The target was the acetoin utilization protein AcuB: MYVKNQMTTDVVTVFKDASIDLAFQLMIEKGCKQLPVIDDGQLVGCVTEQLLSEVSPSKATTLSMYELNYLLSKTKVKDIMIKDMPTGTPDMLMEDAAQLLINSGVDSLPITEGKKLVGIITRTDILKSYLELTGVGEMGTRVSIKAKDETGILADITGIIKKFNINIAHVANYDHIGSDDAGEIIIRLASTETDELIKALEASGYEILSVRQNLNE

The starting design was a 67-residue minibinder: MKREERIYRAVARYIKSGLKPSYYPLMYIYLKRFGVSDEEIEKLQKKIANMTPEEKKEYVKEYVKRR

This is the structural model for those sequences.
Amino acid sequence: MYVKNQMTTDVVTVFKDASIDLAFQLMIEKGCKQLPVIDDGQLVGCVTEQLLSEVSPSKATTLSMYELNYLLSKTKVKDIMIKDMPTGTPDMLMEDAAQLLINSGVDSLPITEGKKLVGIITRTDILKSYLELTGVGEMGTRVSIKAKDETGILADITGIIKKFNINIAHVANYDHIGSDDAGEIIIRLASTETDELIKALEASGYEILSVRQNLNE
Amino acid sequence: MKREERIYRAVARYIKSGLKPSYYPLMYIYLKRFGVSDEEIEKLQKKIANMTPEEKKEYVKEYVKRR
């Protein structure tokens, strides 16, 4: 799963010479917490909602609204922007983008080709890609099976499923670190008629941890 | 964008900020730019100040979905 396939390409941005009140207006109207700053088509910085609030708060409590409006209209994005923000590339994996967001503590990652802004990845985009990868909300049956510490356990489980001619939509393996459990295998089946399959899995010695159905309703 | 939608978004953002004093002037200037009177803004501020945590959560629900 590549960044280029999941990123937003119609990115809300602001020019470096724009006023900070325009930047705040864009954040309100578009619902974004960060704006990439552009100069001559190139990414030159970033402004955040928190950064904008910091330039006004103490003076705002002692200033008239006219004086505050004047101050905000005269302060340019380039005067307060962050210049050394982390960025990603379109060929980056979504997992690497997620790791970079976690390690840097930022809410979004501008995606660049050279200095050109070509997209953005947010924490919400990471969450959406996780849901897409795991098939959450798709019609079918989610089966969680206790994973044994054995070579070929997934092949054995899927071999049983094959006998029922049910399509496997998603497979995930989750290891329980620091537990005596070996972990679990999570399978999403493109059918809600799975009772006989579940019985066959149990009869083969597999422990079913959970079964959840999502009906198309 | 309609006037009611602009008011909604500005108020929702202020609520999500935790009613930080630094956000109020930014909300005020935005609303004034789009023709909201001082009287209307004062009523909005009083309404927000009297909201329960549950009312605040419900108010911003649609704003979160739009991101």

The site on AcuB was mostly helical. One stretch, from Ile20 to Lys33, set the hydrophobic Phe24 and Ile28 among the polar Asp21, Gln25 and Glu29. A second supplied Glu49, Leu52, Ser53 and Val55, and a third Met65, Leu68, Asn69, Leu71 and Leu72. All structures and binding effects described here were predicted by computation, not measured in a laboratory. Each design was made from, and compared with, the best one so far, called the template.

## Design 1: Ser22 to Ile, Ile29 to Asn

Two replacements were made in the binder's second helix, Ser22 to Ile and Ile29 to Asn. The starting design could not be placed reliably on AcuB, so the old residues had no assignable contacts. The pair was predicted to bind better and became the template. Ile22 packed against target Ser53 and Leu72, and Asn29 hydrogen-bonded to target Asn69. A new hydrophobic anchor and a polar partner may both have helped, but neither was tested alone.

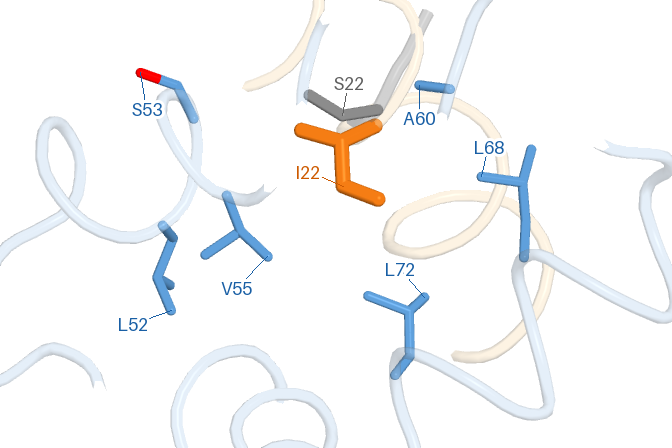
Ser22 to Ile, with the old binder overlaid on the new pose, the old side chain in gray, the new in orange and target residues including Ser53 and Leu72 in blue. Here and below, any dashes link polar atoms that lie close in one sampled model; only those that persist from model to model count as bonds in the text.

## Design 2: Arg33 to His

Binder Arg33, in the second helix, had formed a salt bridge with target Asp21 and a hydrogen bond with Gln25. With His there, predicted affinity was far lower. No reliable pose emerged. Histidine, shorter and mostly uncharged, probably could not sustain those polar contacts.

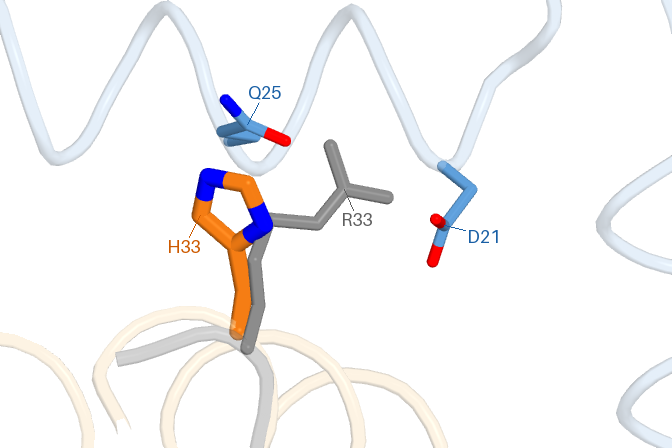
Arg33 to His, overlaid on the template's pose beside target Asp21 and Gln25.

## Design 3: Ile22 to Met

Binder Ile22, resting on target Ser53 and Leu72, was replaced with Met. The design ranked about the same, and Ile was kept. Met22 reached target Val55, Ser56, Leu68, Leu71 and Leu72, with a backbone hydrogen bond to Ser56. The binder's C-terminal end lost bonds to target Lys33 and Asp107, which may have offset the wider packing.

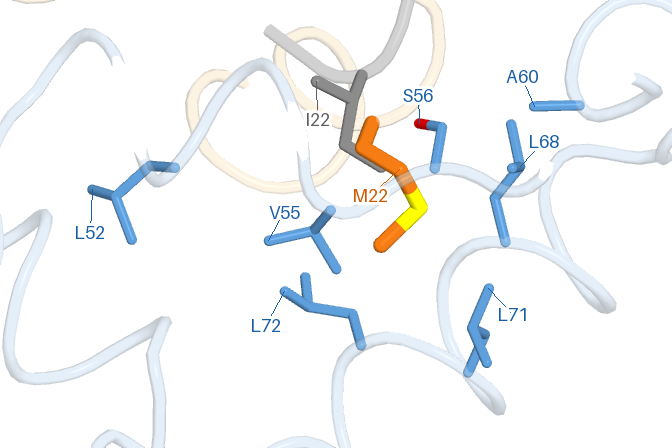
Ile22 to Met among target Val55, Ser56, Leu68, Leu71 and Leu72.

## Design 4: Tyr28 to Pro

Binder Tyr28, which lay against target Met65, became Pro. This design was expected to be a far weaker binder and was set aside. Its position on the target was uncertain. Proline lacks the backbone NH that a helix needs, so it probably distorted the second helix as well as removing the aromatic contact.

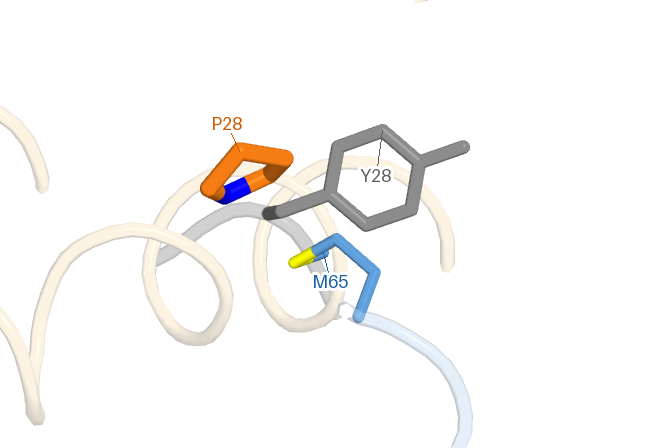
Tyr28 to Pro, overlaid on the template's pose beside target Met65.

## Design 5: Leu26 to Asn

Asn replaced binder Leu26, a second-helix residue in contact with target Phe24 and Leu72. The design ranked far lower, and no dependable complex was found. Asn is close to Leu in size, so the likely problem was a polar amide facing two hydrophobic side chains.

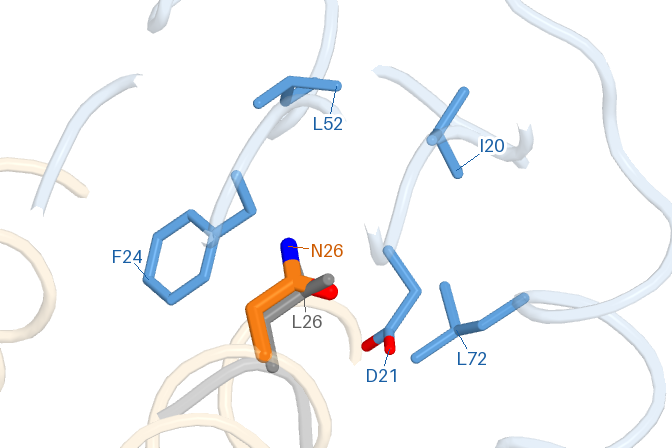
Leu26 to Asn, overlaid on the template's pose near target Ile20, Phe24 and Leu72.

## Design 6: Ile22 to Val, Val64 to Leu

This design combined Ile22 to Val with Val64 to Leu in the binder's fourth helix. Ile22 had touched target Ser53 and Leu72, while Val64 only grazed Lys33. The pair was predicted to bind worse and was dropped. Val22 kept both contacts and added target Val55, but Leu64 found no lasting partner. Neighboring binder Tyr63 lost its contacts with target Lys33 and its hydrogen bond to Glu49. That loss may have mattered, though it could not be traced to either replacement.

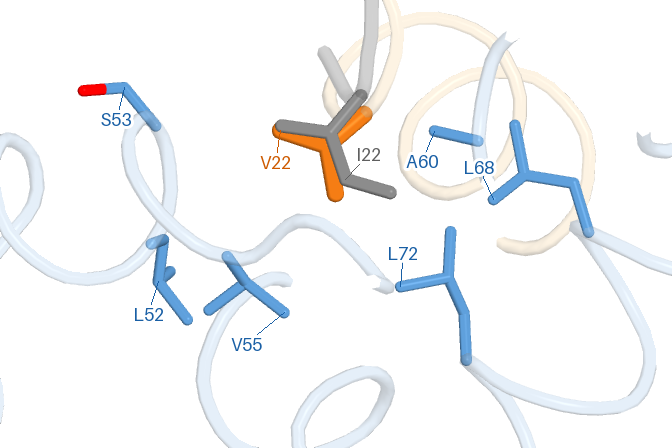
Ile22 to Val near target Ser53, Val55 and Leu72.

## Design 7: Ala10 to Met, Asn29 to Thr

Ala10 to Met, in the binder's first helix, was paired with Asn29 to Thr. Ala10 had brushed target Ile28, and Asn29 had hydrogen-bonded to Asn69. Predicted affinity was lower, and the binding pose was unresolved. Crowding at position 10 or loss of the amide at 29 could each have been responsible.

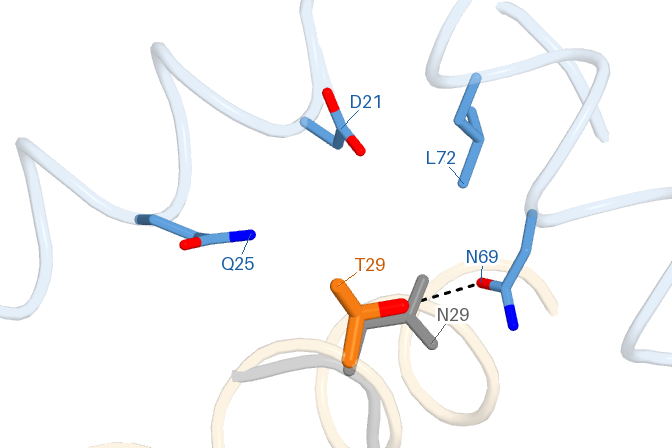
Asn29 to Thr with target Asp21, Gln25, Asn69 and Leu72.

## Design 8: Ala10 to Tyr

Binder Ala10, at the edge of target Ile28, was changed on its own to Tyr. The design was predicted to bind more weakly, and it had no trustworthy pose. Together with design 7, this suggested that position 10 had little room for a large side chain.

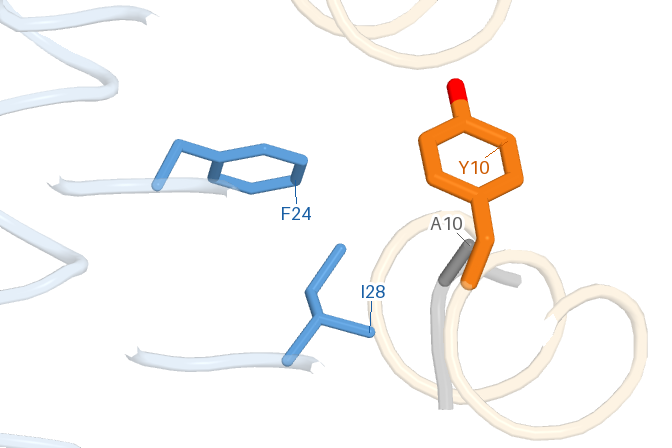
Ala10 to Tyr near target Phe24 and Ile28.

## Design 9: Arg67 to Tyr

The binder's last residue, Arg67, became Tyr. The arginine had made a salt bridge with target Asp107 and a backbone hydrogen bond with Thr124, while lying near the positive Lys33 and Arg123. Predicted affinity was essentially unchanged, and Arg stayed. Tyr67 packed against target Gly31 and Lys33, with a backbone hydrogen bond to the latter. Relief from repulsion may have balanced the lost salt bridge.

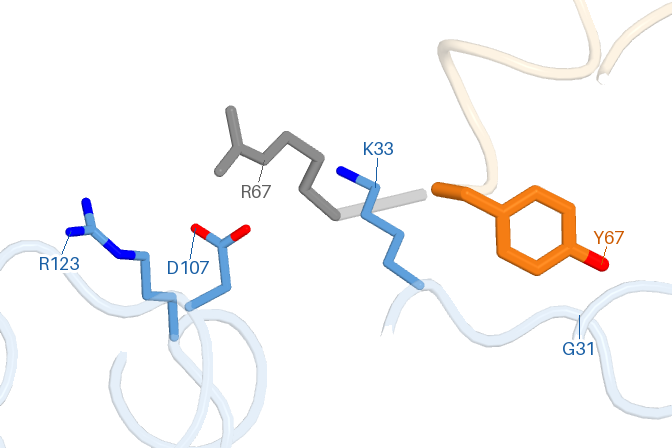
Arg67 to Tyr with target Gly31, Lys33, Asp107 and Arg123.

## Design 10: Val64 to Met

Met replaced binder Val64, which had been in marginal contact with target Lys33. The design ranked about level with the template and was not adopted. Met64 made no consistent contact. Binder Tyr63 lost its hold on target Lys33, and Arg67 its salt bridge to Asp107, suggesting that these interactions contributed little.

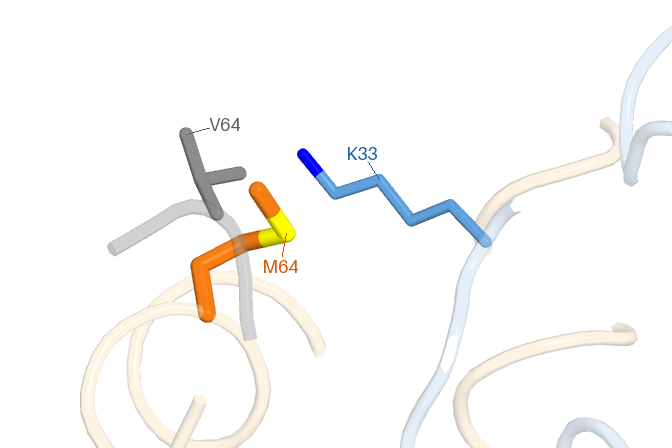
Val64 to Met with target Lys33.

## Design 11: Tyr63 to Phe

Binder Tyr63, in the fourth helix, had contacted target Lys33 and hydrogen-bonded to Glu49. Its replacement with Phe removed only the hydroxyl. The design was expected to be a weaker binder, and it could not be placed with confidence. The Glu49 bond seemed the important one, since it was also lost in design 6 but survived in design 10.

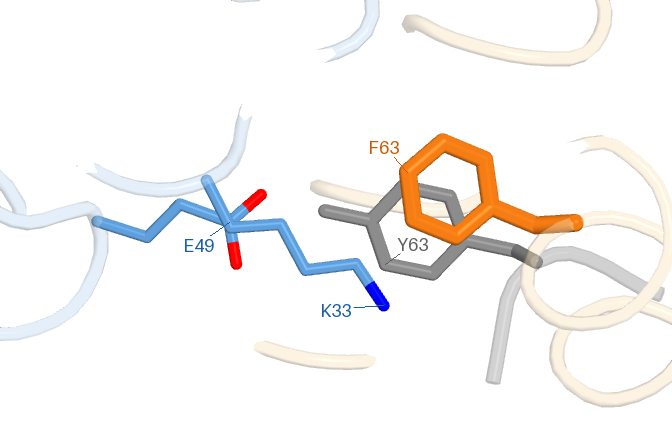
Tyr63 to Phe, overlaid on the template's pose beside target Lys33 and Glu49.

## Design 12: Arg13 to Met

Binder Arg13, in the first helix, was replaced with Met. It had lain across target Phe24, Met27 and Ile28, hydrogen-bonded to the backbone of Met27 and Cys32, and formed a salt bridge with Glu49. The design was predicted to bind more tightly and became the template. Met13 packed against Phe24, Ile28 and Glu49 without those polar bonds, and binder Ile22 and Leu26 gained target Leu68 and Ile20, respectively. Arginine's bonds may not have repaid the cost of burying its charge on a largely hydrophobic patch.

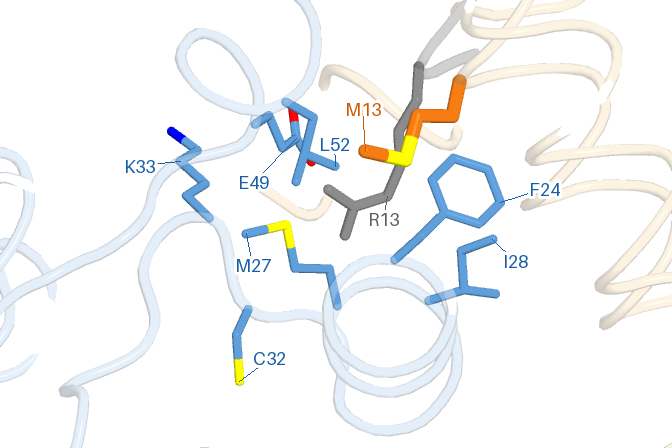
Arg13 to Met among target Phe24, Met27, Ile28 and Glu49.

## Design 13: Tyr23 to Met

Met replaced binder Tyr23, a second-helix residue that had touched target Phe24, Leu52 and Ser53 and hydrogen-bonded to the backbone of Glu49. The design ranked higher and was carried forward as the template. Met23 kept the same packing partners without the hydrogen bond, and binder Pro21 took over from Ile22 against target Leu68. A flexible nonpolar chain perhaps fitted this space more easily than a rigid ring, though the contacts alone did not explain the gain.

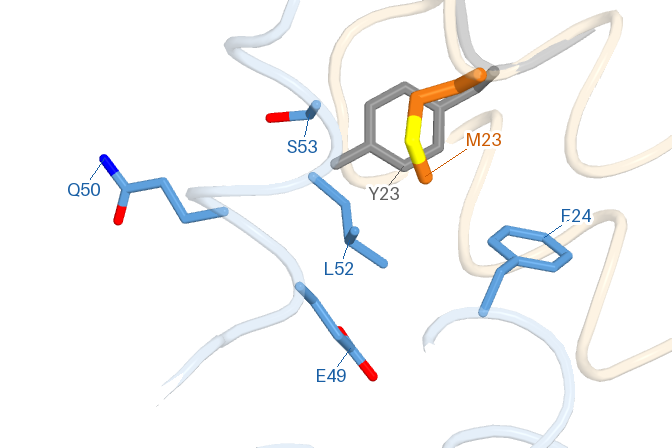
Tyr23 to Met near target Phe24, Glu49, Leu52 and Ser53.

## Design 14: Tyr30 to Val

Binder Tyr30, in the second helix, had covered target Phe24, Gln25, Ile28 and Glu29, hydrogen-bonding to the last. With Val in its place, the design was predicted to bind far worse. Val30 still touched the first three but no longer reached Glu29, and binder Met23 lost target Leu52. Both the ring's breadth and its hydroxyl may have mattered.

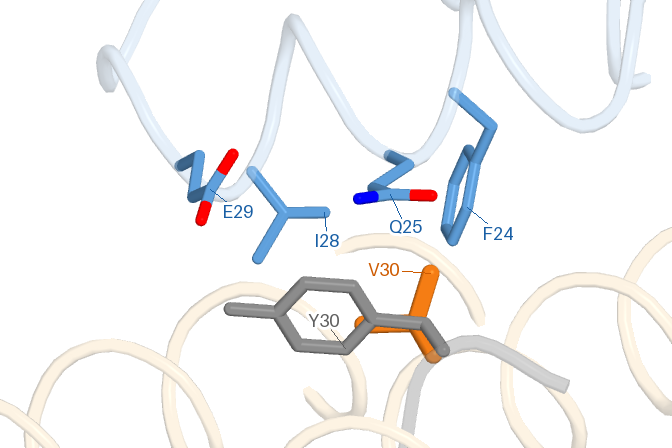
Tyr30 to Val with target Phe24, Gln25, Ile28 and Glu29.

## Design 15: Leu26 to Trp

Binder Leu26, by now seated against target Ile20, Asp21, Phe24 and Leu72, became Trp. Predicted affinity was far lower, and Leu was retained. Trp26 hydrogen-bonded to Asp21 and added Gln25 and Ile28, but it left Ile20, and binder Met23 came away from target Leu52. Despite its new contacts, the bulky ring probably disturbed the surrounding fit.

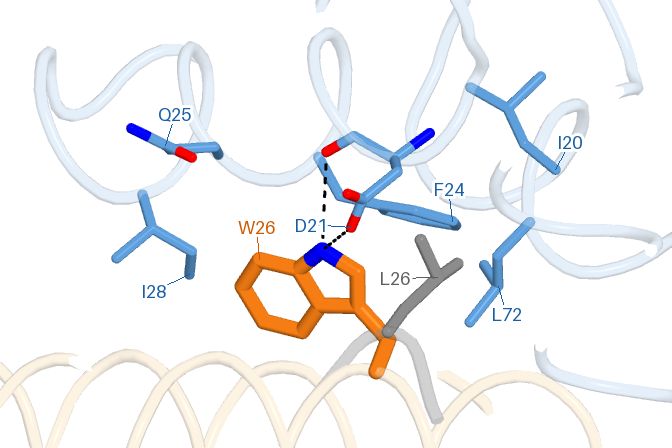
Leu26 to Trp among target Ile20, Asp21, Phe24, Gln25 and Leu72.

## Design 16: Met23 to Arg, Pro25 to Ala

Met23 to Arg and Pro25 to Ala were made together in the binder's second helix. Met23 had touched target Phe24, Leu52 and Ser53, and Pro25 had rested on Leu72. The design ranked far lower. Arg23 hydrogen-bonded to Ser53 but lost Phe24, while Ala25 contacted Met65 and Leu68 instead of Leu72. A charge in a hydrophobic space was a plausible cause, although losing the proline could also have contributed.

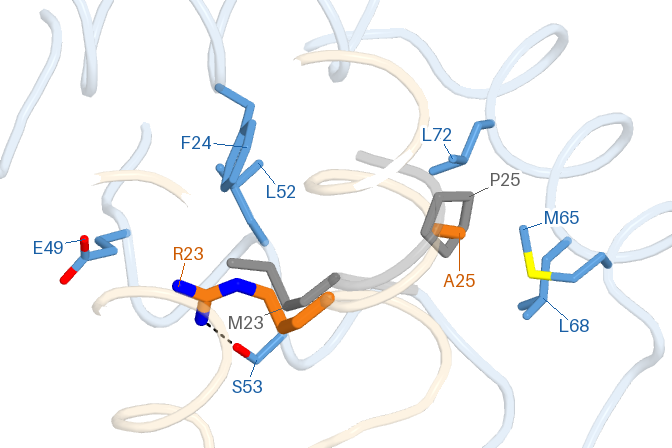
Met23 to Arg and Pro25 to Ala with target Phe24, Leu52, Ser53, Met65, Leu68 and Leu72.

## What the predictions favored

The best overall was design 13: MKREERIYRAVAMYIKSGLKPIMYPLMYNYLKRFGVSDEEIEKLQKKIANMTPEEKKEYVKEYVKRR

It carried Arg13 to Met, Ser22 to Ile, Tyr23 to Met and Ile29 to Asn. It was predicted to bind far better than the starting design, and its interface was modelled with confidence.

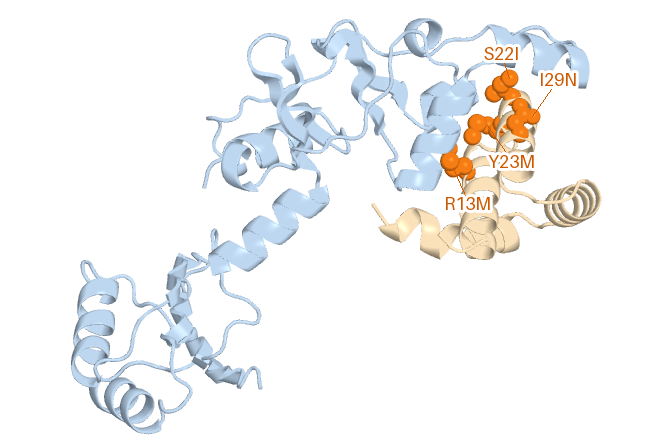
The final complex, with AcuB in pale blue, the binder in pale orange and the side chains that differ from the start as orange spheres.

The predictions favored a binder that surrounded target Phe24 with uncharged side chains of suitable size: Met at 13 and 23, Leu at 26 and Tyr at 30. Position 26 was demanding, accepting neither polar Asn nor bulky Trp. At 22, hydrophobic Ile and Met served about equally against target Leu72 and its neighbors.

Around this core, they favored polar groups with enough reach: binder Tyr30 to target Glu29, Tyr63 to Glu49 and Arg33 to Gln25. Binder Asn29 ended up bonded to target Asp21 rather than Asn69, and its separate value remained untested. Positions 64 and 67 each tolerated a replacement without gain.

The predictions disfavored bulk at binder position 10, proline at 28 within the second helix, and charge against the Phe24 patch, most clearly at 13. On that patch, a well-fitting nonpolar side chain appeared to be worth more than additional hydrogen bonds.